User: The target is the Hpt domain-containing protein from Roseovarius bejariae.

Target sequence: MIDWNRVKDLRDEIGADSLQEVVGMFLEEADAEVAGLRDDPRQDALESRLHALKGSALNLGFAQFSEKCQAGETAAAAGAAEQVDIADILASYDTSKAVFLEGLGSVSPA

Starting nanobody sequence: EVQLVESGGGLVQAGGSLRLSCVASGIDLRYRLMAWYRQPPGNERDWVATILGKRTAYADSVKGRFTVSRDNAKNTLYLQMNSLEPEDTATYYCWDFLNDIWGQGTLVTVSS

Modelled complex:
């Protein structure tokens, strides 16, 4: 679900004191992109939208969500955008975010 | 295609100032989360500053000395560095969080 080694690397890059503030900004941008996909799940531009979400997912350590974004990006690039299970991708994001936020306290405590 | 090109690095004496630029193409910086990172010679990459809209955040080591800003007309991200110290010597990178795109970097050397 979450690559906690990546989350620890992120803490080391940012600093434990600033981690929650900066992660909050990262999540704000990722949430906005996910909300856009949820509100308008049309298949146009799906490849590029999933590519962007994959990038942010890798940086947050959202390993499962990143794999689903990659699979959807690949399918959309191959002309199979209609086969992408957007609801599954969105559910994975929601679960990943919940797990991440619960575990973040263990990684970020000063 | 997204590209980020940093510039403005160079040699500066301790106590001096320098402004770094990151020119973006393929994205609109106005609403994008962007960050500055730096990599000191022989060390791992460290976070310096983040900007999203009007919100900014800074590493404790640079607070009060560095300012991140954006020029929407030029689609350019800036890092104003004041009161530079030898410890600020590093290659500085701009970074686009959503696309995970890095620039090629610009070297800042601060001499004592």
């Amino acid at each position: 679900m979450i690559d906690w080694n990546r989350v620890k690397d992120l803490r080391d890059e940012i600093g434990a004191d600033s981690l929650q503030e900066v992660v909050g900004m990262f999540l704000e941008e990722a949430d906005a992109e996910v909300a856009g996909l949820r509100d308008d799940p049309r298949q146009d531009a799906l490849e590029s939208r999933l590519h962007a979400l994959k990038g942010s997912a890798l940086n947050l350590g959202f390993a499962q969500f990143s794999e689903k974004c990659q699979a959807g990006e690949t399918a959309a690039a191959a002309g199979a955008a209609e086969q992408v299970d957007i609801a599954d991708i969105l559910a994975s994001y929601d679960t990943s975010k919940a797990v991440f936020l619960e575990g973040l306290g263990s990684v970020s405590p000063a | 295609e997204v590209q980020l090109v940093e510039s403005g690095g160079g040699l500066v004496q301790a106590g001096g100032s320098l402004r770094l630029s990151c020119v973006a193409s393929g994205i609109d910086l106005r609403y994008r989360l962007m960050a500055w990172y730096r990599q000191p010679p022989g060390n791992e990459r460290d976070w310096v500053a983040t900007i999203l809209g009007k919100r900014t955040a800074y590493a404790d080591s640079v607070k009060g000395r560095f300012t991140v800003s954006r020029d929407n007309a030029k689609n350019t991200l800036y890092l104003q560095m004041n009161s530079l110290e030898p410890e600020d010597t590093a290659t500085y990178y701009c970074w686009d969080f959503l696309n995970d795109i890095w620039g090629q970097g610009t070297l800042v050397t601060v001499s004592s």

Advisor: All the structures and changes in binding discussed here come from prediction, not measurement.

User: Numbering each chain sequentially, what happens with F97L and D100N together in the nanobody's CDR3?

Advisor: The pair is predicted to impair binding. Phe97 lies against the target's Phe26, Glu29, Ser56, Asn59 and Leu60, while Asp100 only grazes Asn59. The variant has no reliable pose. Losing the aromatic ring may matter, but the two effects cannot be separated.

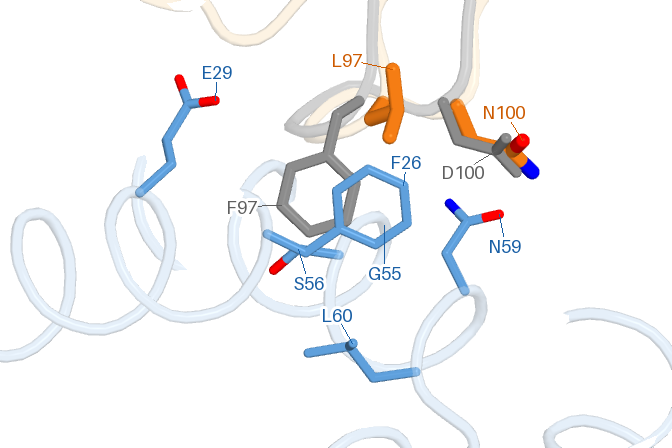
F97L and D100N overlaid on the earlier pose near Phe26, Glu29 and Asn59, with old side chains gray, new ones orange and target residues blue. In every panel, a dashed line is a polar contact in that particular model; the text goes by what most predictions agree on, which may be fewer bonds.

User: What about L98Q, also in CDR3?

Advisor: It is predicted to be damaging. Leu98 rests on the target's Ala52, and with glutamine the nanobody cannot be placed confidently. A polar amide is probably a poor partner for alanine's methyl group. The starting sequence remains the working design.

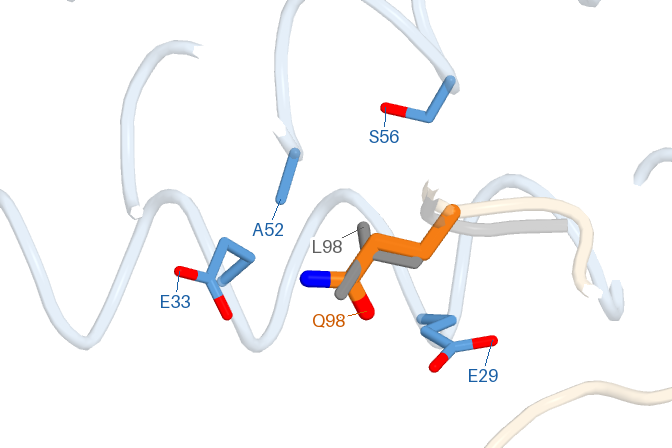
L98Q overlaid on the earlier pose near Ala52 and Ser56.

User: And F97N on its own?

Advisor: This is predicted to improve binding. Asn97 keeps the contact with the target's Phe26, gives up Ser56 and Leu60, and forms hydrogen bonds to Glu29 and Asn59. An amide can both donate and accept hydrogen bonds, which plausibly suits these polar neighbors. Elsewhere, the nanobody's Tyr37 gains a hydrogen bond to Glu13, its Arg55 gains one to the Gly24 backbone, and its Leu98 reaches Glu29. F97N enters the working design.

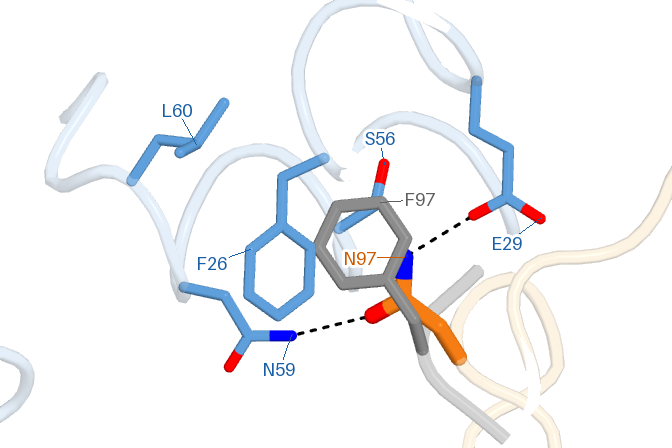
F97N with the target's Phe26, Glu29 and Asn59.

User: What does N97A do at that same position?

Advisor: It is predicted to impair binding severely, and no dependable pose emerges. Alanine's side chain cannot hydrogen-bond to the target's Glu29 or Asn59 and offers Phe26 little surface, which likely accounts for the loss.

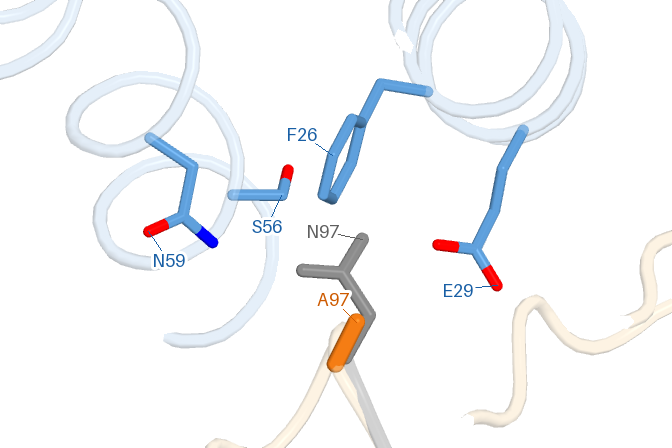
N97A overlaid on the earlier pose near Phe26, Glu29 and Asn59.

User: How do I51V and L52K fare together in CDR2?

Advisor: They are predicted to be very damaging. Ile51 only brushes the target's Met25, whereas Leu52 sits against Met25, Glu28 and Glu29. Lysine might seem a match for the glutamates, but the variant's pose is uncertain. A charge beside the nonpolar Met25 could be costly, though neither substitution is tested alone.

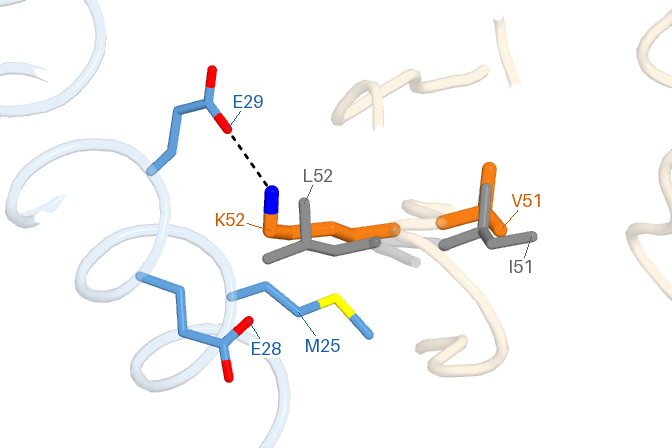
L52K and I51V with the target's Met25, Glu28 and Glu29.

User: What about R32S in CDR1 with W95V in CDR3?

Advisor: A large loss of binding is predicted, with no trustworthy pose. Arg32 has only a marginal contact with the target's Glu29, while Trp95 lies against Phe26. The pair removes both a positive charge near an acidic surface and a broad aromatic ring, and either could be responsible.

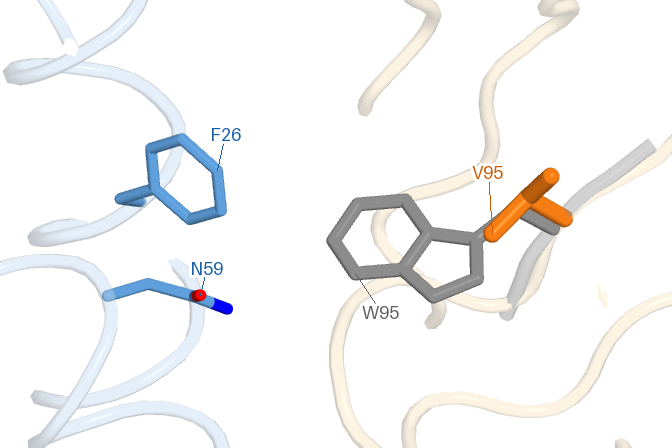
W95V overlaid on the earlier pose near Phe26 and Asn59.

User: Back in CDR3, how does L98I do?

Advisor: The substitution is predicted to be advantageous. Leu98 touches the target's Glu29 and Ala52; Ile98 keeps these and adds Glu33 and Ser56. Isoleucine is similarly nonpolar but branches closer to the backbone, a shape that seems to fit better between these helical residues. It is carried forward alongside Asn97.

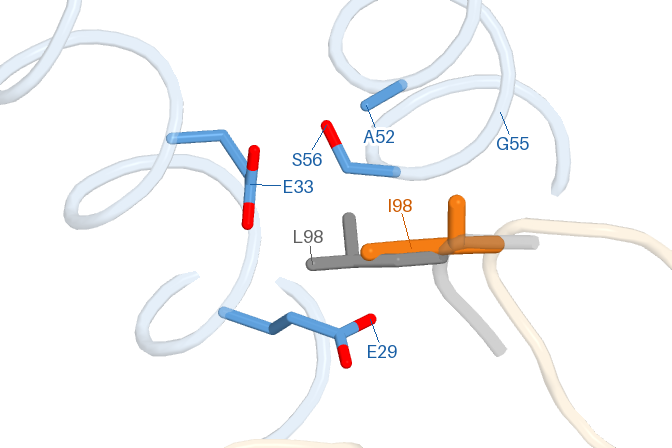
L98I with the target's Glu29, Glu33, Ala52 and Ser56.

User: And A57D in CDR2?

Advisor: It is predicted to impair binding greatly. Ala57 sits against the target's Glu21, and the aspartate variant has no convincing pose. The likely reason is repulsion between neighboring carboxylates, perhaps worsened by the added bulk.

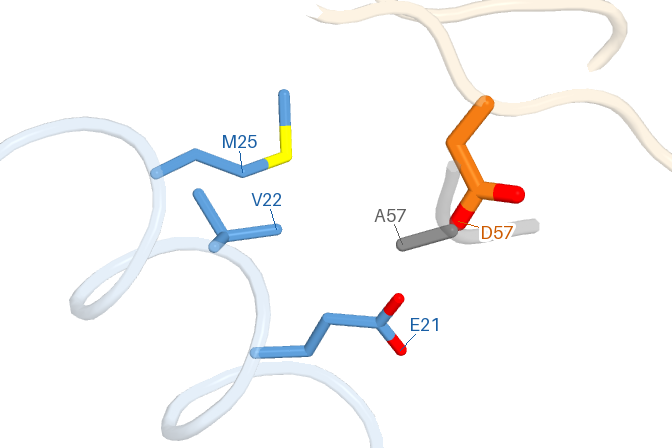
A57D with the target's Glu21, Val22 and Met25.

User: What happens with N97M?

Advisor: This is predicted to be highly damaging, leaving the pose unresolved. Methionine could in principle cover the target's Phe26, but it cannot replace the amide's hydrogen bonds to Glu29 and Asn59. Since the original phenylalanine does support a pose, shape probably matters here as well as polarity.

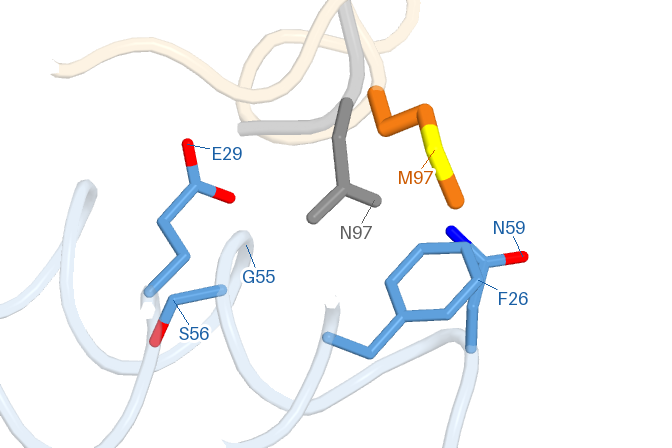
N97M overlaid on the earlier pose near Phe26, Glu29 and Asn59.

User: In CDR1, what does L33A do?

Advisor: It is predicted to impair binding sharply. Leu33 nestles against the target's Met25, Phe26 and Glu29, and its backbone hydrogen-bonds to Glu29. Alanine has the same backbone groups, yet yields no reliable pose, suggesting that the side chain's nonpolar bulk is needed.

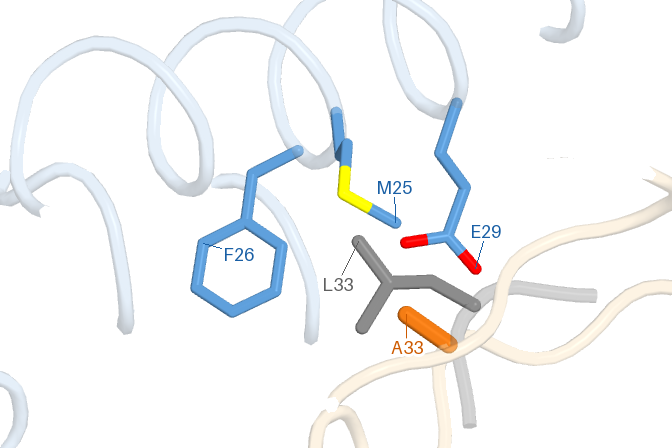
L33A with the target's Met25, Phe26 and Glu29.

User: What about I51S with L52T in CDR2?

Advisor: The pair is predicted to be tolerated, with binding about the same. Ser51 skims the target's Met25 as isoleucine does. The shorter Thr52 holds on to Met25 but loses Glu28 and Glu29, while the nanobody's Asn99 gains a hydrogen bond to the target's His51. Gains and losses may cancel, and the working design keeps Ile51 and Leu52.

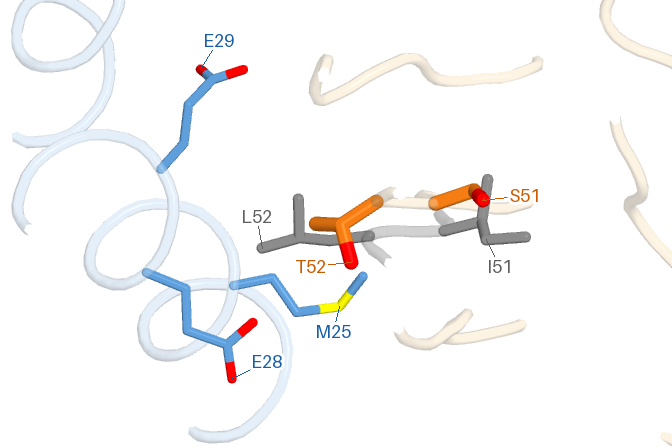
L52T and I51S with the target's Met25, Glu28 and Glu29.

User: And I51A alone?

Advisor: It is predicted to improve binding, so Ala51 joins the working design. Both isoleucine and alanine make only glancing contact with the target's Met25, so the contacts do not explain the gain. An indirect effect on how CDR2 sits is possible.

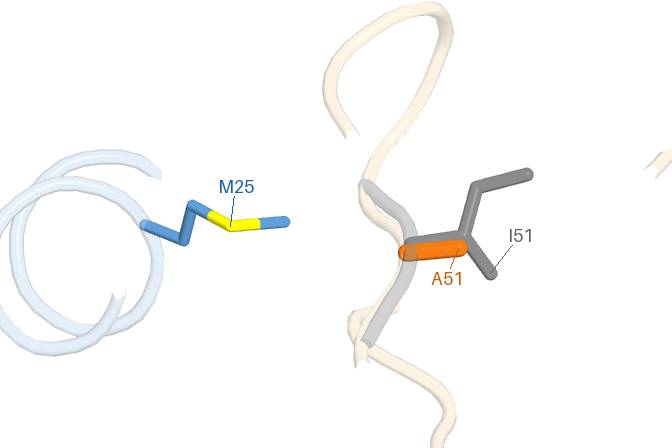
I51A with the target's Met25.

User: How does L33V fare in CDR1?

Advisor: Binding is predicted to be essentially unchanged. Val33 preserves the packing against the target's Met25, Phe26 and Glu29, along with the backbone hydrogen bond. The nanobody's Arg55 picks up packing against Gly24, while its Leu52 loses Glu29. Valine apparently supplies enough nonpolar bulk where alanine does not, but Leu33 stays.

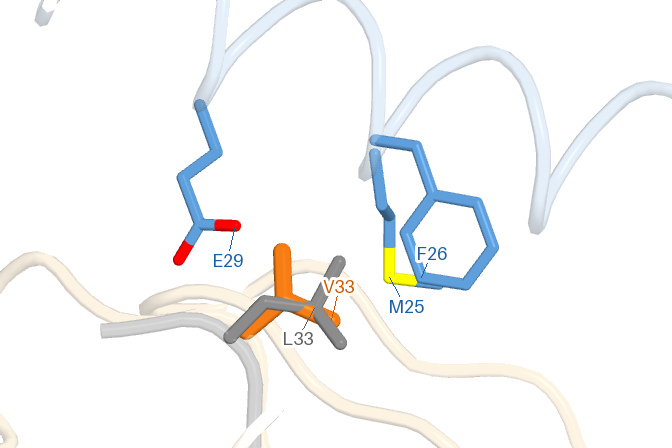
L33V with the target's Met25, Phe26 and Glu29.

User: What about T56I in CDR2?

Advisor: It is predicted to be tolerated, without benefit. Threonine and isoleucine alike only graze the target's Glu21 and Met25, so the extra nonpolar surface probably finds little to cover. The working design retains Thr56.

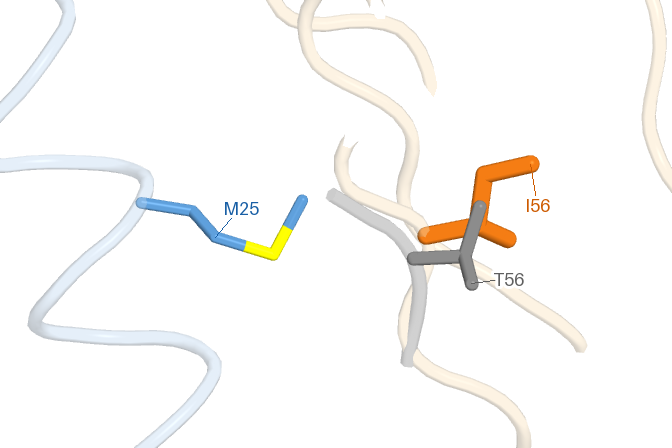
T56I with the target's Met25.

User: What does I98Y do in CDR3?

Advisor: This one is predicted to impair binding. Tyr98 hydrogen-bonds to the target's Glu33 and still packs against Glu33 and Ala52, but loses isoleucine's contacts with Glu29 and Ser56. The nanobody's Asp96 also ends up near the like-charged Glu29. The new hydrogen bond seems too little to offset these costs.

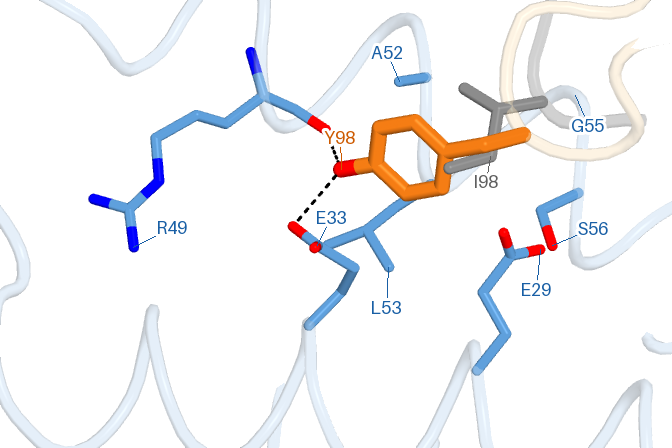
I98Y with the target's Glu29, Glu33, Ala52 and Ser56.

User: And N97D next door?

Advisor: It is predicted to be damaging. Asp97 still touches the target's Phe26, but the hydrogen bonds to Glu29 and Asn59 disappear, and its negative charge sits near Glu29. A hydrogen bond gained between the nanobody's Asn99 and the target's His51 does not rescue it. Aspartate is nearly asparagine's shape, which points to charge and the missing hydrogen-bond donor as the cause.

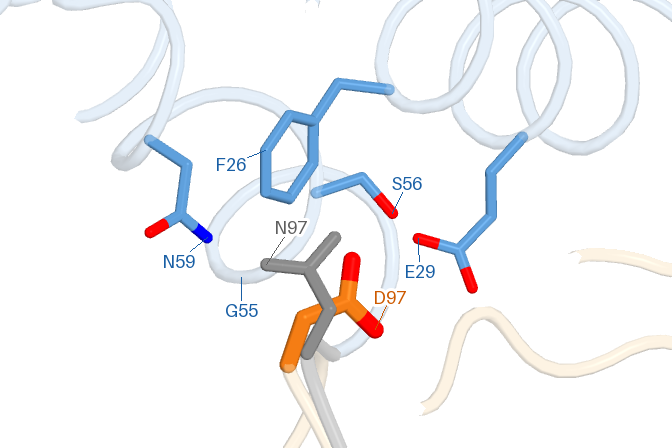
N97D with the target's Phe26, Glu29 and Asn59.

User: What happens with R32Q in CDR1?

Advisor: It is predicted to impair binding markedly. Arginine and glutamine both have only a faint contact with the target's Glu29, so direct contacts leave this unexplained. Arg32 may attract the acidic surface from a distance or support the loop. Its loss could also have contributed to the result for R32S with W95V.

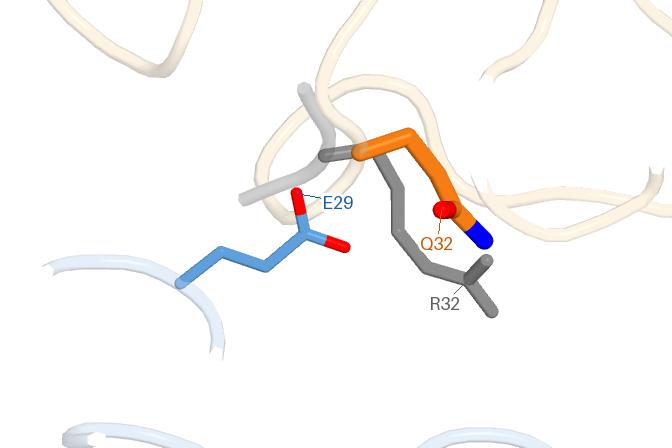
R32Q with the target's Glu29.

User: How about Y31R in CDR1 together with N99S in CDR3?

Advisor: The combination is predicted to be advantageous, and both enter the working design. Arg31 only brushes the target's Glu29, as tyrosine does, and Ser99 has no persistent contact where Asn99 grazes the target's His51. These contacts do not account for the gain. Added positive charge may suit the acidic target, but neither substitution can be credited individually.

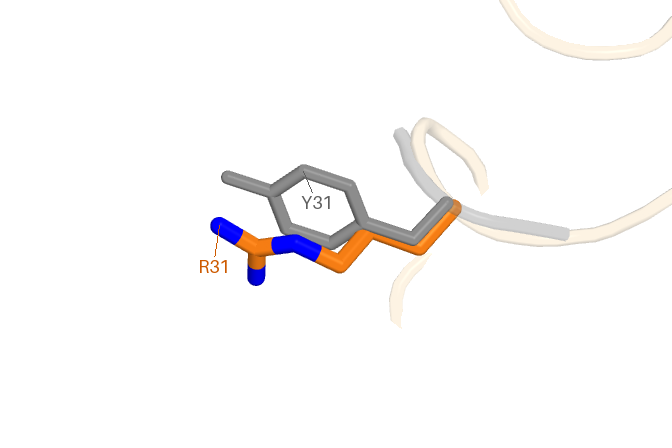
Y31R, with no target residue near enough to be drawn.

User: And L33Y in CDR1?

Advisor: It is predicted to be severely damaging. Tyr33 keeps leucine's contacts with the target's Met25, Phe26 and Glu29, including the backbone hydrogen bond, so no lost contact explains the drop. With valine tolerated and alanine not, the site may need a medium-sized side chain and be crowded by a ring.

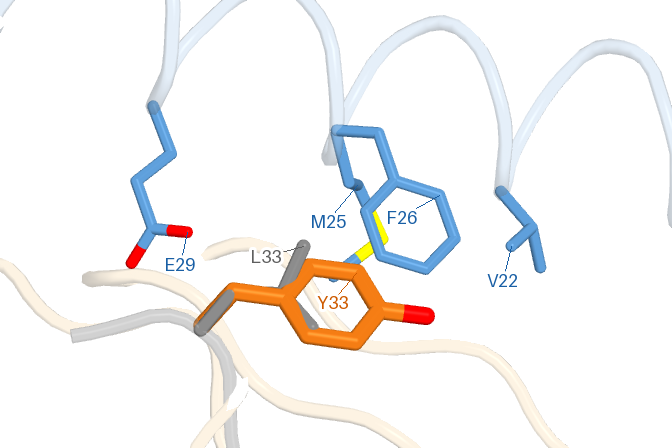
L33Y with the target's Val22, Met25, Phe26 and Glu29.

User: Which design is best overall?

Advisor: The one carrying Y31R, I51A, F97N, L98I and N99S. It is predicted to bind far better than the starting nanobody, and its interface is modelled with confidence.

Its sequence is: EVQLVESGGGLVQAGGSLRLSCVASGIDLRRRLMAWYRQPPGNERDWVATALGKRTAYADSVKGRFTVSRDNAKNTLYLQMNSLEPEDTATYYCWDNISDIWGQGTLVTVSS

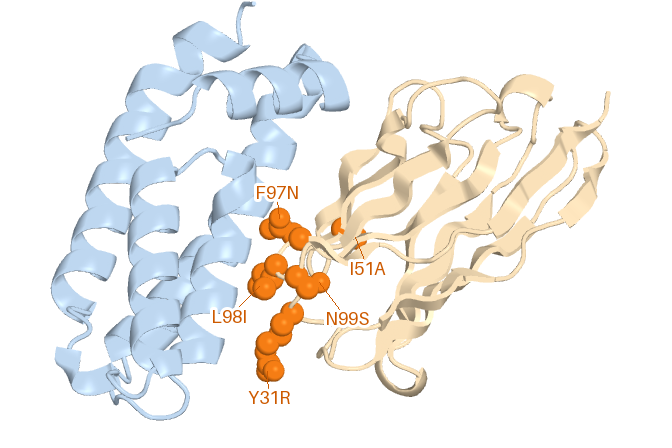
The whole final complex, with the target pale blue, the nanobody pale orange and side chains that differ from the start as orange spheres.

User: What does this target want from a binder?

Advisor: The predictions favor covering the target's Met25 and Phe26 while respecting the acidic residues on the same helical surface. On the nanobody, that means a medium aliphatic side chain at 33, leucine or valine, with Thr50 and Leu52 against Met25 and Trp95 against Phe26. Position 97 does best with asparagine, whose neutral amide bonds to the target's Glu29 and Asn59, and position 98 with isoleucine, reaching from Glu29 and Glu33 to Ala52 and Ser56. Arg32, Ala51 and the Arg31 and Ser99 pair are favored despite little direct contact.

The model also has the nanobody's Arg55 in a salt bridge with the target's Glu28, Tyr37 hydrogen-bonded to Glu13, and Trp47 against Ile14, Ser18 and Val22. No trial changes these, nor the nanobody's Asp60, which remains near the like-charged Asp17.

The predictions argue against aspartate at nanobody positions 57 and 97, alanine or methionine at 97, alanine or tyrosine at 33, glutamine or tyrosine at 98, and giving up Arg32.